Engineer: The target is a CoA-binding domain-containing protein: MQDLINEFISQKRFAIVGATDDPQKYGNEIFKNLRSRGYEVYPVNPRLKELEGSKCYPTLSDIPVKVDVVDIVVPPTVAEEVVKEAKRLGLECIWLQPGAESEAIVSFCQENGMKVVYNVCVMMN

The starting antibody Fv, numbered sequentially along each chain, is: VH: DVKLQESGGGLVQPGGSLKLSCAASGFTFKNNRMSWVRQTPEKRLEWVAYIQIVGGFSYYPDTVKGRFTISRDNAKNTLYLQMNSLKEDTAMYYCARTGFFKANESAMDVWGAGTTVTVSS VL: DIQMTQSPSSLSASLGGKVTITCKASQDIYGFLAWYQHKPGKGPRLLIHYADDLEPGIPSRFSGSGSGRDYSFSISNLEPEDIATYYCLQQDYLWTFGGGTKLEIK

A model of the two together, with the target as the first chain:
């Protein structure tokens, strides 16, 4: 796991699925943290058009560039659909924040050749 | 055991100030988001302050914004609430740890027993 | 603000019985709802998060359900220690609590 974590944090472009303007949600803090660390951050939230001056995208498919890491901070039922979309887009690096993972999602990623980090917080690495 | 203990409540005149403390033990305090919630005399629960872990960003509802300041001292495992310009703020004040369960869910999973603030002339 | 309408405000039930408390949100909250038990002299206790997920150590006689705007909380096999006030909390956008339900056992 640590080798995958090191590989993912060395990348440049992060999609944050579940980014939000609600400061009481983890997705708000993750967005602020990654942006302050110099990453190119692409917030994804179908209920939001912008986040702190950045365009917010309704889906992963709407992001105009190929991101390096998909950071997922939505519940497992939603995360399952997100990883399926990531596979269709050829996005191979999945980071499931604590509480976003399930055995089914992790197995799906592994069975489809997708690298998956789970149950660790991106902000603490 | 995970424990939170509030202190610093008391009787204060309108327009006065009071600083509440919350001592934390049994968990890694610096890695946890924290909140203050109050229960009014009408038995309503109201969130009044929230502090994130990274960057120390703090957030307040409009009812207390500009008057209340949440802060933390990670070396002392202590959360604070500075309350200024007190008015309709009589309540039992609780500190709470904001736990992380499902992604983007922020449930308050550990609470103290509270400290009473009474604003009266 | 998302308004939470909790019903009833109070209720009385017999030991061993079952009670149901409801919360209705002013808009969809997508399952981001928690249930708390509050006893005098103590801090609130988290029972259920994300609508139906029981906290570790909470008896299975407590349950939650619902989606969209409409959420329910039930206690079966009521015991004397269940005398408390119960609150829902929506956590979809900028926390707001329901008005509470005082449970008495007769």
């Amino acid at each position: 796991m640590q080798d995958l974590i090191n590989e993912f944090i060395s990348q440049k472009r992060f999609a944050i699925v579940g980014a939000t303007d609600d400061p009481q949600k983890y997705g708000n803090e993750i967005f602020k943290n990654l942006r302050s660390r110099g990453y190119e951050v692409y917030p994804v939230n179908p209920r939001l058009k912008e986040l702190e001056g950045s365009k917010c995208y309704p889906t992963l498919s709407d992001i105009p560039v190929k991101v390096d890491v998909v950071d997922i901070v939505v519940p497992p039922t939603v995360a399952e659909e997100v990883v399926k979309e990531a596979k269709r887009l050829g996005l191979e690096c999945i980071w499931l924040q604590p509480g976003a993972e399930s055995e089914a999602i992790v197995s799906f990623c592994q069975e489809n050749g997708m690298k998956v980090v789970y149950n660790v917080c991106v902000m603490m690495n | 055991d995970v424990k939170l203990q509030e202190s610093g409540g008391g009787l204060v005149q309108p327009g006065g100030s009071l600083k509440l403390s919350c001592a934390a033990s049994g968990f890694t305090f610096k890695n946890n988001r924290m909140s203050w919630v109050r229960q009014t005399p009408e038995k309503r629960l109201e969130w009044v302050a929230y502090i994130q872990i990274v960057g120390g960003f703090s957030y307040y509802p409009d009812t207390v914004k500009g008057r209340f300041t949440i802060s933390r001292d990670n070396a002392k495992n202590t959360l604070y609430l500075q309350m200024n310009s007190l008015k309709e703020d009589t309540a039992m004040y609780y500190c709470a740890r904001t736990g992380f369960f499902k992604a983007n869910e922020s449930a308050m999973d550990v609470w103290g027993a509270g400290t009473t603030v009474t604003v009266s002339s | 603000d998302i308004q939470m309408t909790q019903s009833p405000s109070s209720l009385s039930a017999s030991l061993g019985g079952k009670v149901t408390i409801t919360c209705k949100a002013s808009q969809d909250i997508y399952g981001f709802l928690a249930w708390y038990q509050h006893k005098p002299g103590k801090g609130p206790r988290l029972l259920i998060h994300y609508a139906d997920d029981l906290e570790p150590g909470i008896p299975s006689r407590f349950s939650g359900s619902g989606s969209g705007r409409d959420y329910s909380f039930s206690i079966s096999n009521l015991e004397p220690e269940d005398i408390a006030t119960y609150y829902c909390l929506q956590q979809d956008y900028l926390w707001t609590f329901g008005g509470g339900t005082k449970l008495e056992i007769k």

Analyst: All structures and effects here are predictions from a model, untested by experiment.

Engineer: What comes of VH phenylalanine 57 to histidine, VH tyrosine 59 to leucine and VL phenylalanine 32 to valine?

Analyst: A predicted loss, so the start remains the working design. VH Leu59 meets target Gln24, giving up the tyrosine's contact with target Pro23 and hydrogen bond to Lys32. VH His57 only grazes that lysine, and VL Asp92 loses its salt bridge to target Arg47. No single mutation can be blamed.

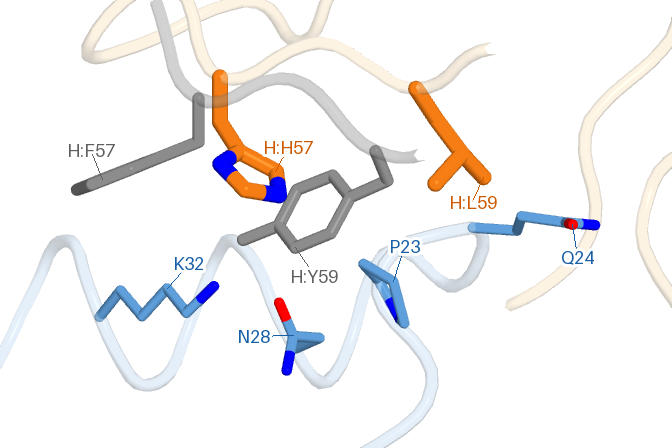
VH tyrosine 59 to leucine and phenylalanine 57 to histidine near target Pro23 and Lys32, with old side chains gray, new ones orange and target residues blue. Each close-up shows one of several predicted models, with close polar atoms joined by dashes; only those that persist from model to model count as bonds in the text.

Engineer: And VH tyrosine 50 to tryptophan with VL tyrosine 93 to valine?

Analyst: That variant is predicted to bind far worse. VH Tyr50 rests against target Pro23 and Gln24, and VL Tyr93 against target Asp21 and Asp22. Tryptophan may crowd its site, or valine fall short, but there is no reliable structure to check.

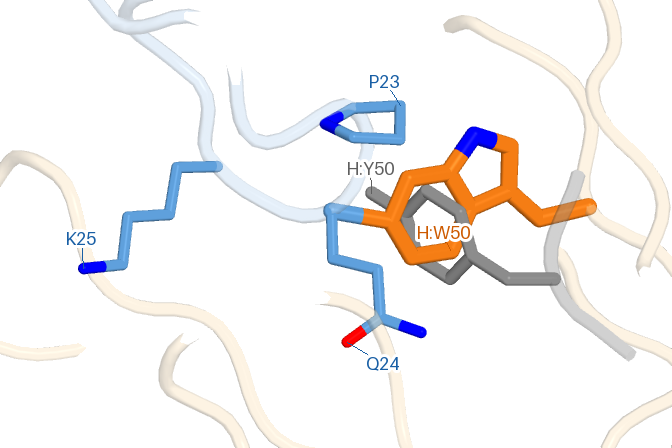
VH tyrosine 50 to tryptophan beside target Pro23, Gln24 and Lys25.

Engineer: What about VH tyrosine 50 to phenylalanine with VH phenylalanine 100 to lysine?

Analyst: Predicted binding is about the same, and neither is kept. VH Phe50 still meets target Pro23 and Gln24, suggesting the hydroxyl is dispensable. VH Lys100 lies against target Tyr26 and Pro98 as the ring did, perhaps using its hydrocarbon stem.

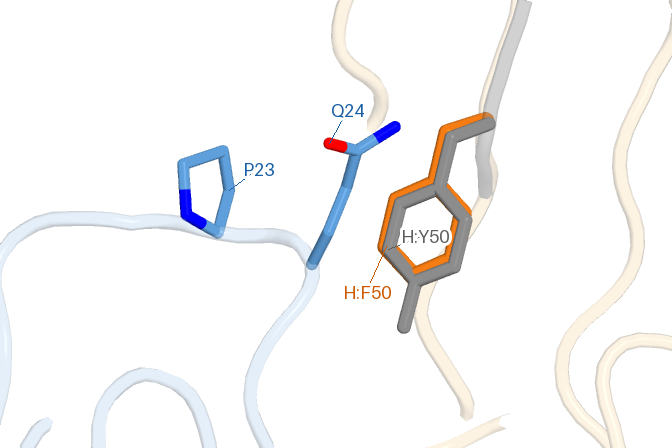
VH tyrosine 50 to phenylalanine beside target Pro23 and Gln24.

Engineer: How does VL tryptophan 95 to leucine fare?

Analyst: It is expected to enhance affinity, and it joins the working design. Leucine still touches target Gln24, though the backbone hydrogen bond to it goes. VH Asn104 gains a backbone hydrogen bond to target Lys25, while VH Arg33 leaves target Tyr26. The smaller side chain may let the loops settle better.

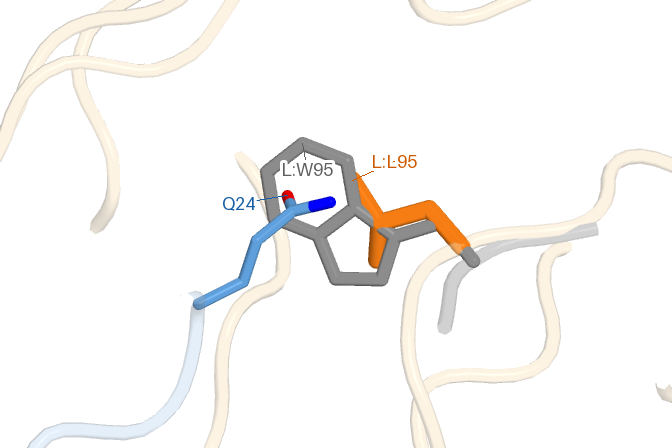
VL tryptophan 95 to leucine beside target Gln24.

Engineer: What about VH tyrosine 59 to isoleucine, VH alanine 103 to methionine and VL tyrosine 30 to lysine?

Analyst: A large predicted loss, with no dependable placement on the target. VH Ala103 nestles among target Val73, Val74, Gly99 and Ala100, where methionine may not fit. The mutations also remove the tyrosines contacting target Pro23, Lys32 and Arg47, so the cause is unresolved.

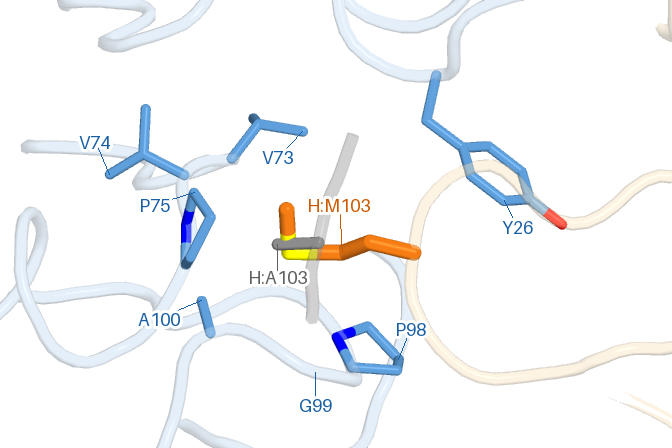
VH alanine 103 to methionine among target Val73, Val74, Gly99 and Ala100.

Engineer: And VH tyrosine 59 to phenylalanine with VL aspartate 92 to serine?

Analyst: This is expected to be a weaker binder. VH Phe59 stays against target Pro23 but lacks the hydroxyl that bonded to target Lys32. Neutral VL Ser92 loses the salt bridge to target Arg47. Either polar contact could matter.

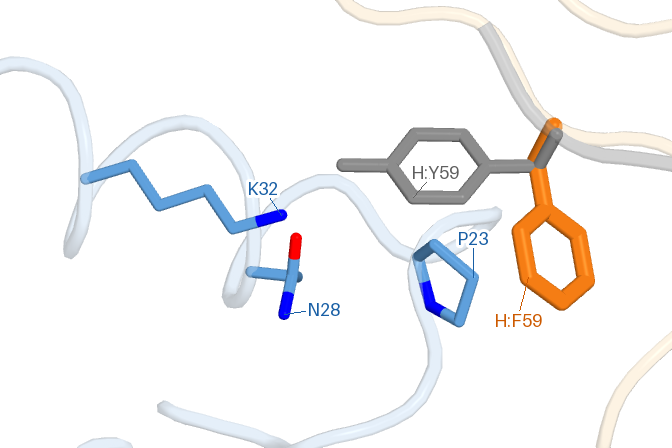
VH tyrosine 59 to phenylalanine near target Pro23 and Lys32.

Engineer: Suppose VL aspartate 92 to serine comes with VH tyrosine 59 to arginine?

Analyst: The pair is predicted to diminish binding sharply, and the modelled complex is uncertain. Besides removing the partner of target Arg47, it would put a positive charge near target Lys32, which may repel it.

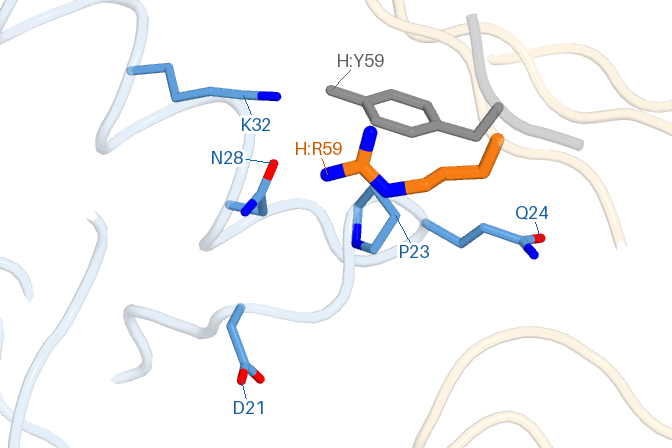
VH tyrosine 59 to arginine, overlaid on the working design's pose, near target Pro23 and Lys32.

Engineer: What follows from VH asparagine 104 to histidine, VL tyrosine 50 to aspartate and VL glutamine 91 to leucine?

Analyst: They are expected to reduce affinity greatly. VH Asn104 hydrogen bonds to the target backbone at Gly18, Tyr26, Gly27 and Val73. Histidine bonds to target Gly99 instead, probably because its ring cannot mimic the compact amide. VL Asp50 also loses the tyrosine's contact with target Pro75, while VL Leu91 retains the backbone bond to target Lys25.

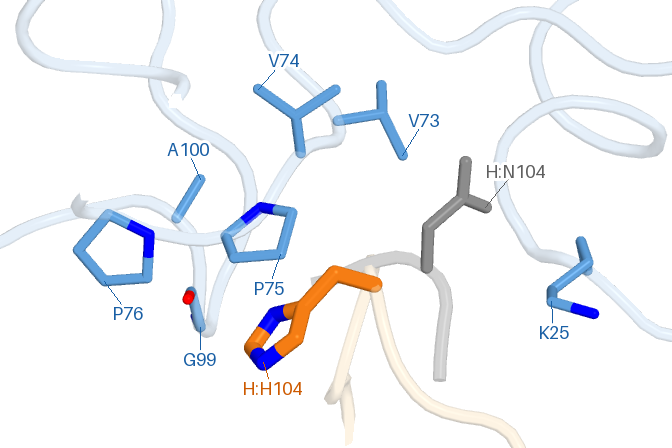
VH asparagine 104 to histidine near target Val73, Val74, Pro75 and Gly99.

Engineer: And VH tyrosine 50 to arginine alone?

Analyst: Little change is predicted, so the working design keeps tyrosine. Arginine adds hydrogen bonds to target Gln24, but VH Gln52 loses its bond to target Asn28. These may cancel, and burying a charge carries its own cost.

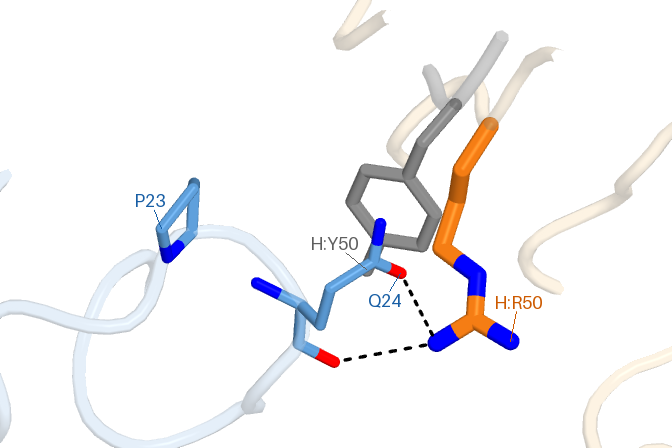
VH tyrosine 50 to arginine beside target Pro23 and Gln24.

Engineer: How about VL phenylalanine 32 to tyrosine with VL tyrosine 93 to leucine?

Analyst: The variant is expected to be a much weaker binder, and it cannot be placed reliably. VL Phe32 only brushes target Lys25 and Pro75, whereas VL Tyr93 lies against target Asp21 and Asp22. Losing that tyrosine is again a plausible cause, though the added hydroxyl could also interfere.

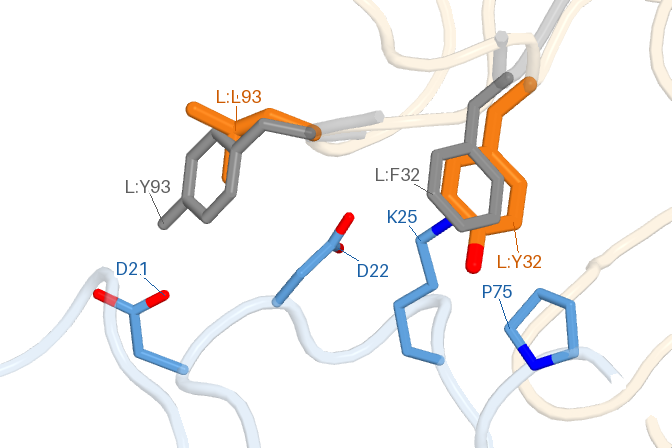
VL tyrosine 93 to leucine and phenylalanine 32 to tyrosine near target Asp21, Asp22, Lys25 and Pro75.

Engineer: What does VH glutamine 52 to tyrosine do?

Analyst: It brings a large predicted loss. Tyrosine preserves the hydrogen bonds to target Asn28 and the Pro23 backbone, and VH Arg33 even gains a salt bridge to target Glu29. The contacts don't explain this result.

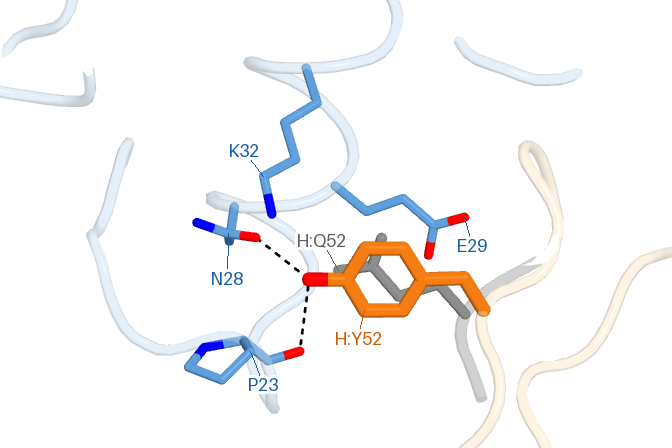
VH glutamine 52 to tyrosine near target Pro23, Asn28 and Glu29.

Engineer: And VH phenylalanine 57 to glutamate with VH phenylalanine 101 to proline?

Analyst: Together they are predicted to boost binding, and both are carried forward. VH Phe57 only skimmed target Lys32 in the working design, whereas glutamate forms a salt bridge with it. VH Pro101, like the phenylalanine, hardly meets target Pro98 and Gly99. Charge pairing is a likely reason, but proline may also stiffen its loop.

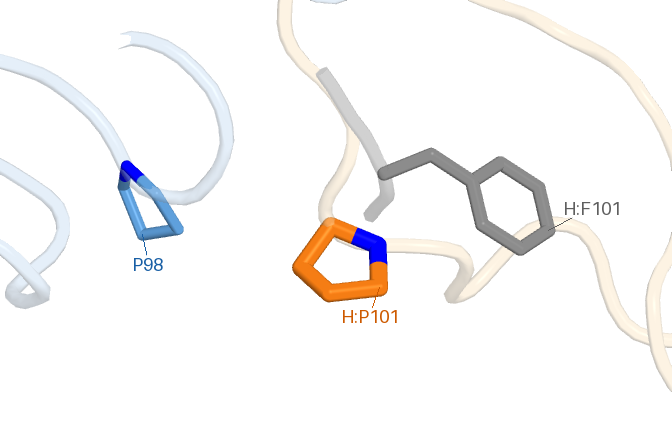
VH phenylalanine 101 to proline near target Pro98, with the earlier binder overlaid on the new pose.

Engineer: What about VH glutamine 52 to leucine with VL tyrosine 50 to phenylalanine?

Analyst: That combination is predicted to bind far worse, with no trustworthy structure. Leucine cannot supply the glutamine's hydrogen bonds to target Pro23 and Asn28. This seems the likelier cause, since VL Phe50 retains a ring that could meet target Pro75.

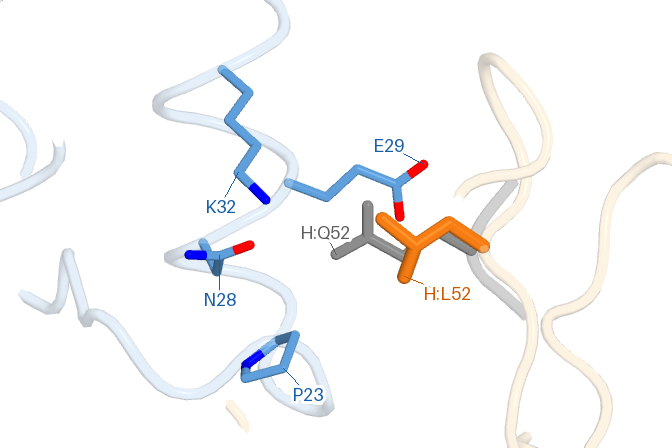
VH glutamine 52 to leucine near target Pro23, Asn28 and Glu29.

Engineer: How do VH glycine 55 to leucine, VH lysine 102 to tyrosine and VL glycine 31 to asparagine fare?

Analyst: A predicted gain, and all enter the working design. Where glycine made no lasting contact, VH Leu55 lies along target Glu29 and Lys32, its backbone hydrogen bonding to Glu29. VH Tyr102 only grazes target Pro98, and VL Asn31 has no consistent partner. Leucine covering the stems of those charged side chains may explain the gain, though no variant isolates it.

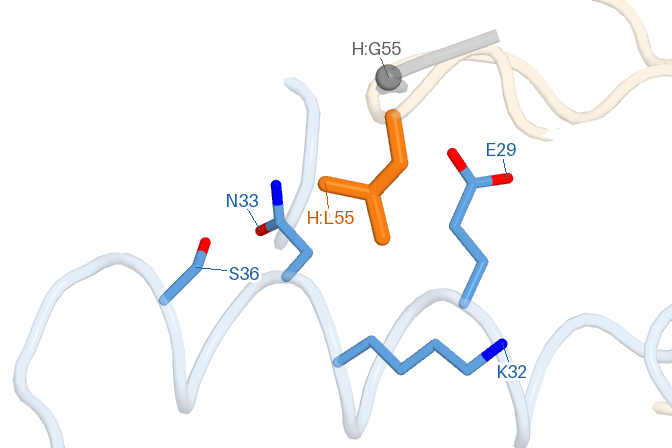
VH glycine 55 to leucine beside target Glu29 and Lys32.

Engineer: And VH leucine 55 to methionine with VH tyrosine 59 to arginine?

Analyst: They are expected to reduce affinity. Methionine keeps the leucine's contacts and reaches target Asn33. However, VH Arg59 loses the hydrogen bond to target Lys32, and VL Leu94 slips off target Pro23. Suspicion again falls on replacing the tyrosine.

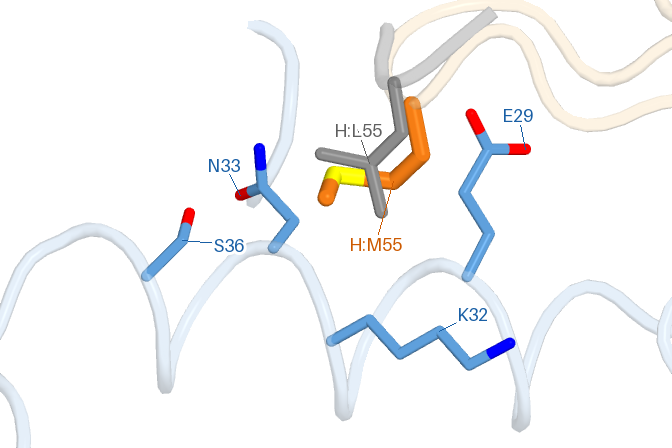
VH leucine 55 to methionine beside target Glu29, Lys32 and Asn33.

Engineer: Which design is best overall?

Analyst: The working design with VH Leu55, Glu57, Pro101 and Tyr102, plus VL Asn31 and Leu95, is predicted to bind far better than the start: VH: DVKLQESGGGLVQPGGSLKLSCAASGFTFKNNRMSWVRQTPEKRLEWVAYIQIVLGESYYPDTVKGRFTISRDNAKNTLYLQMNSLKEDTAMYYCARTGFPYANESAMDVWGAGTTVTVSS VL: DIQMTQSPSSLSASLGGKVTITCKASQDIYNFLAWYQHKPGKGPRLLIHYADDLEPGIPSRFSGSGSGRDYSFSISNLEPEDIATYYCLQQDYLLTFGGGTKLEIK

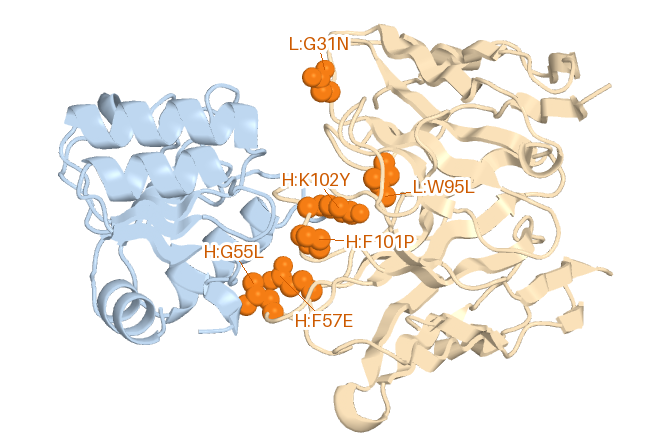
The final complex, with the target pale blue, the binder pale orange and side chains that differ from the start as orange spheres.

Engineer: So what does this target want from a binder?

Analyst: The predictions favor compact amides that hydrogen bond to its backbone, at VH Gln52 and Asn104, and probably a small residue at VH 103. Around the target helix bearing Glu29 and Lys32, they favor a hydrophobic side chain at VH 55, an acid at VH 57 and tyrosine at VH 59. On the target's loops, they favor VL Asp92 opposite Arg47, VL Tyr93 against Asp21 and Asp22, and leucine over tryptophan at VL 95 beside Gln24. VH 50 tolerates phenylalanine or arginine.

The clearest thing to avoid is tyrosine at VH 52. Every variant replacing VH Tyr59, Ala103 or Asn104, or VL Asp92 or Tyr93, is also predicted to bind worse, though each carries other mutations, so those preferences remain inferences.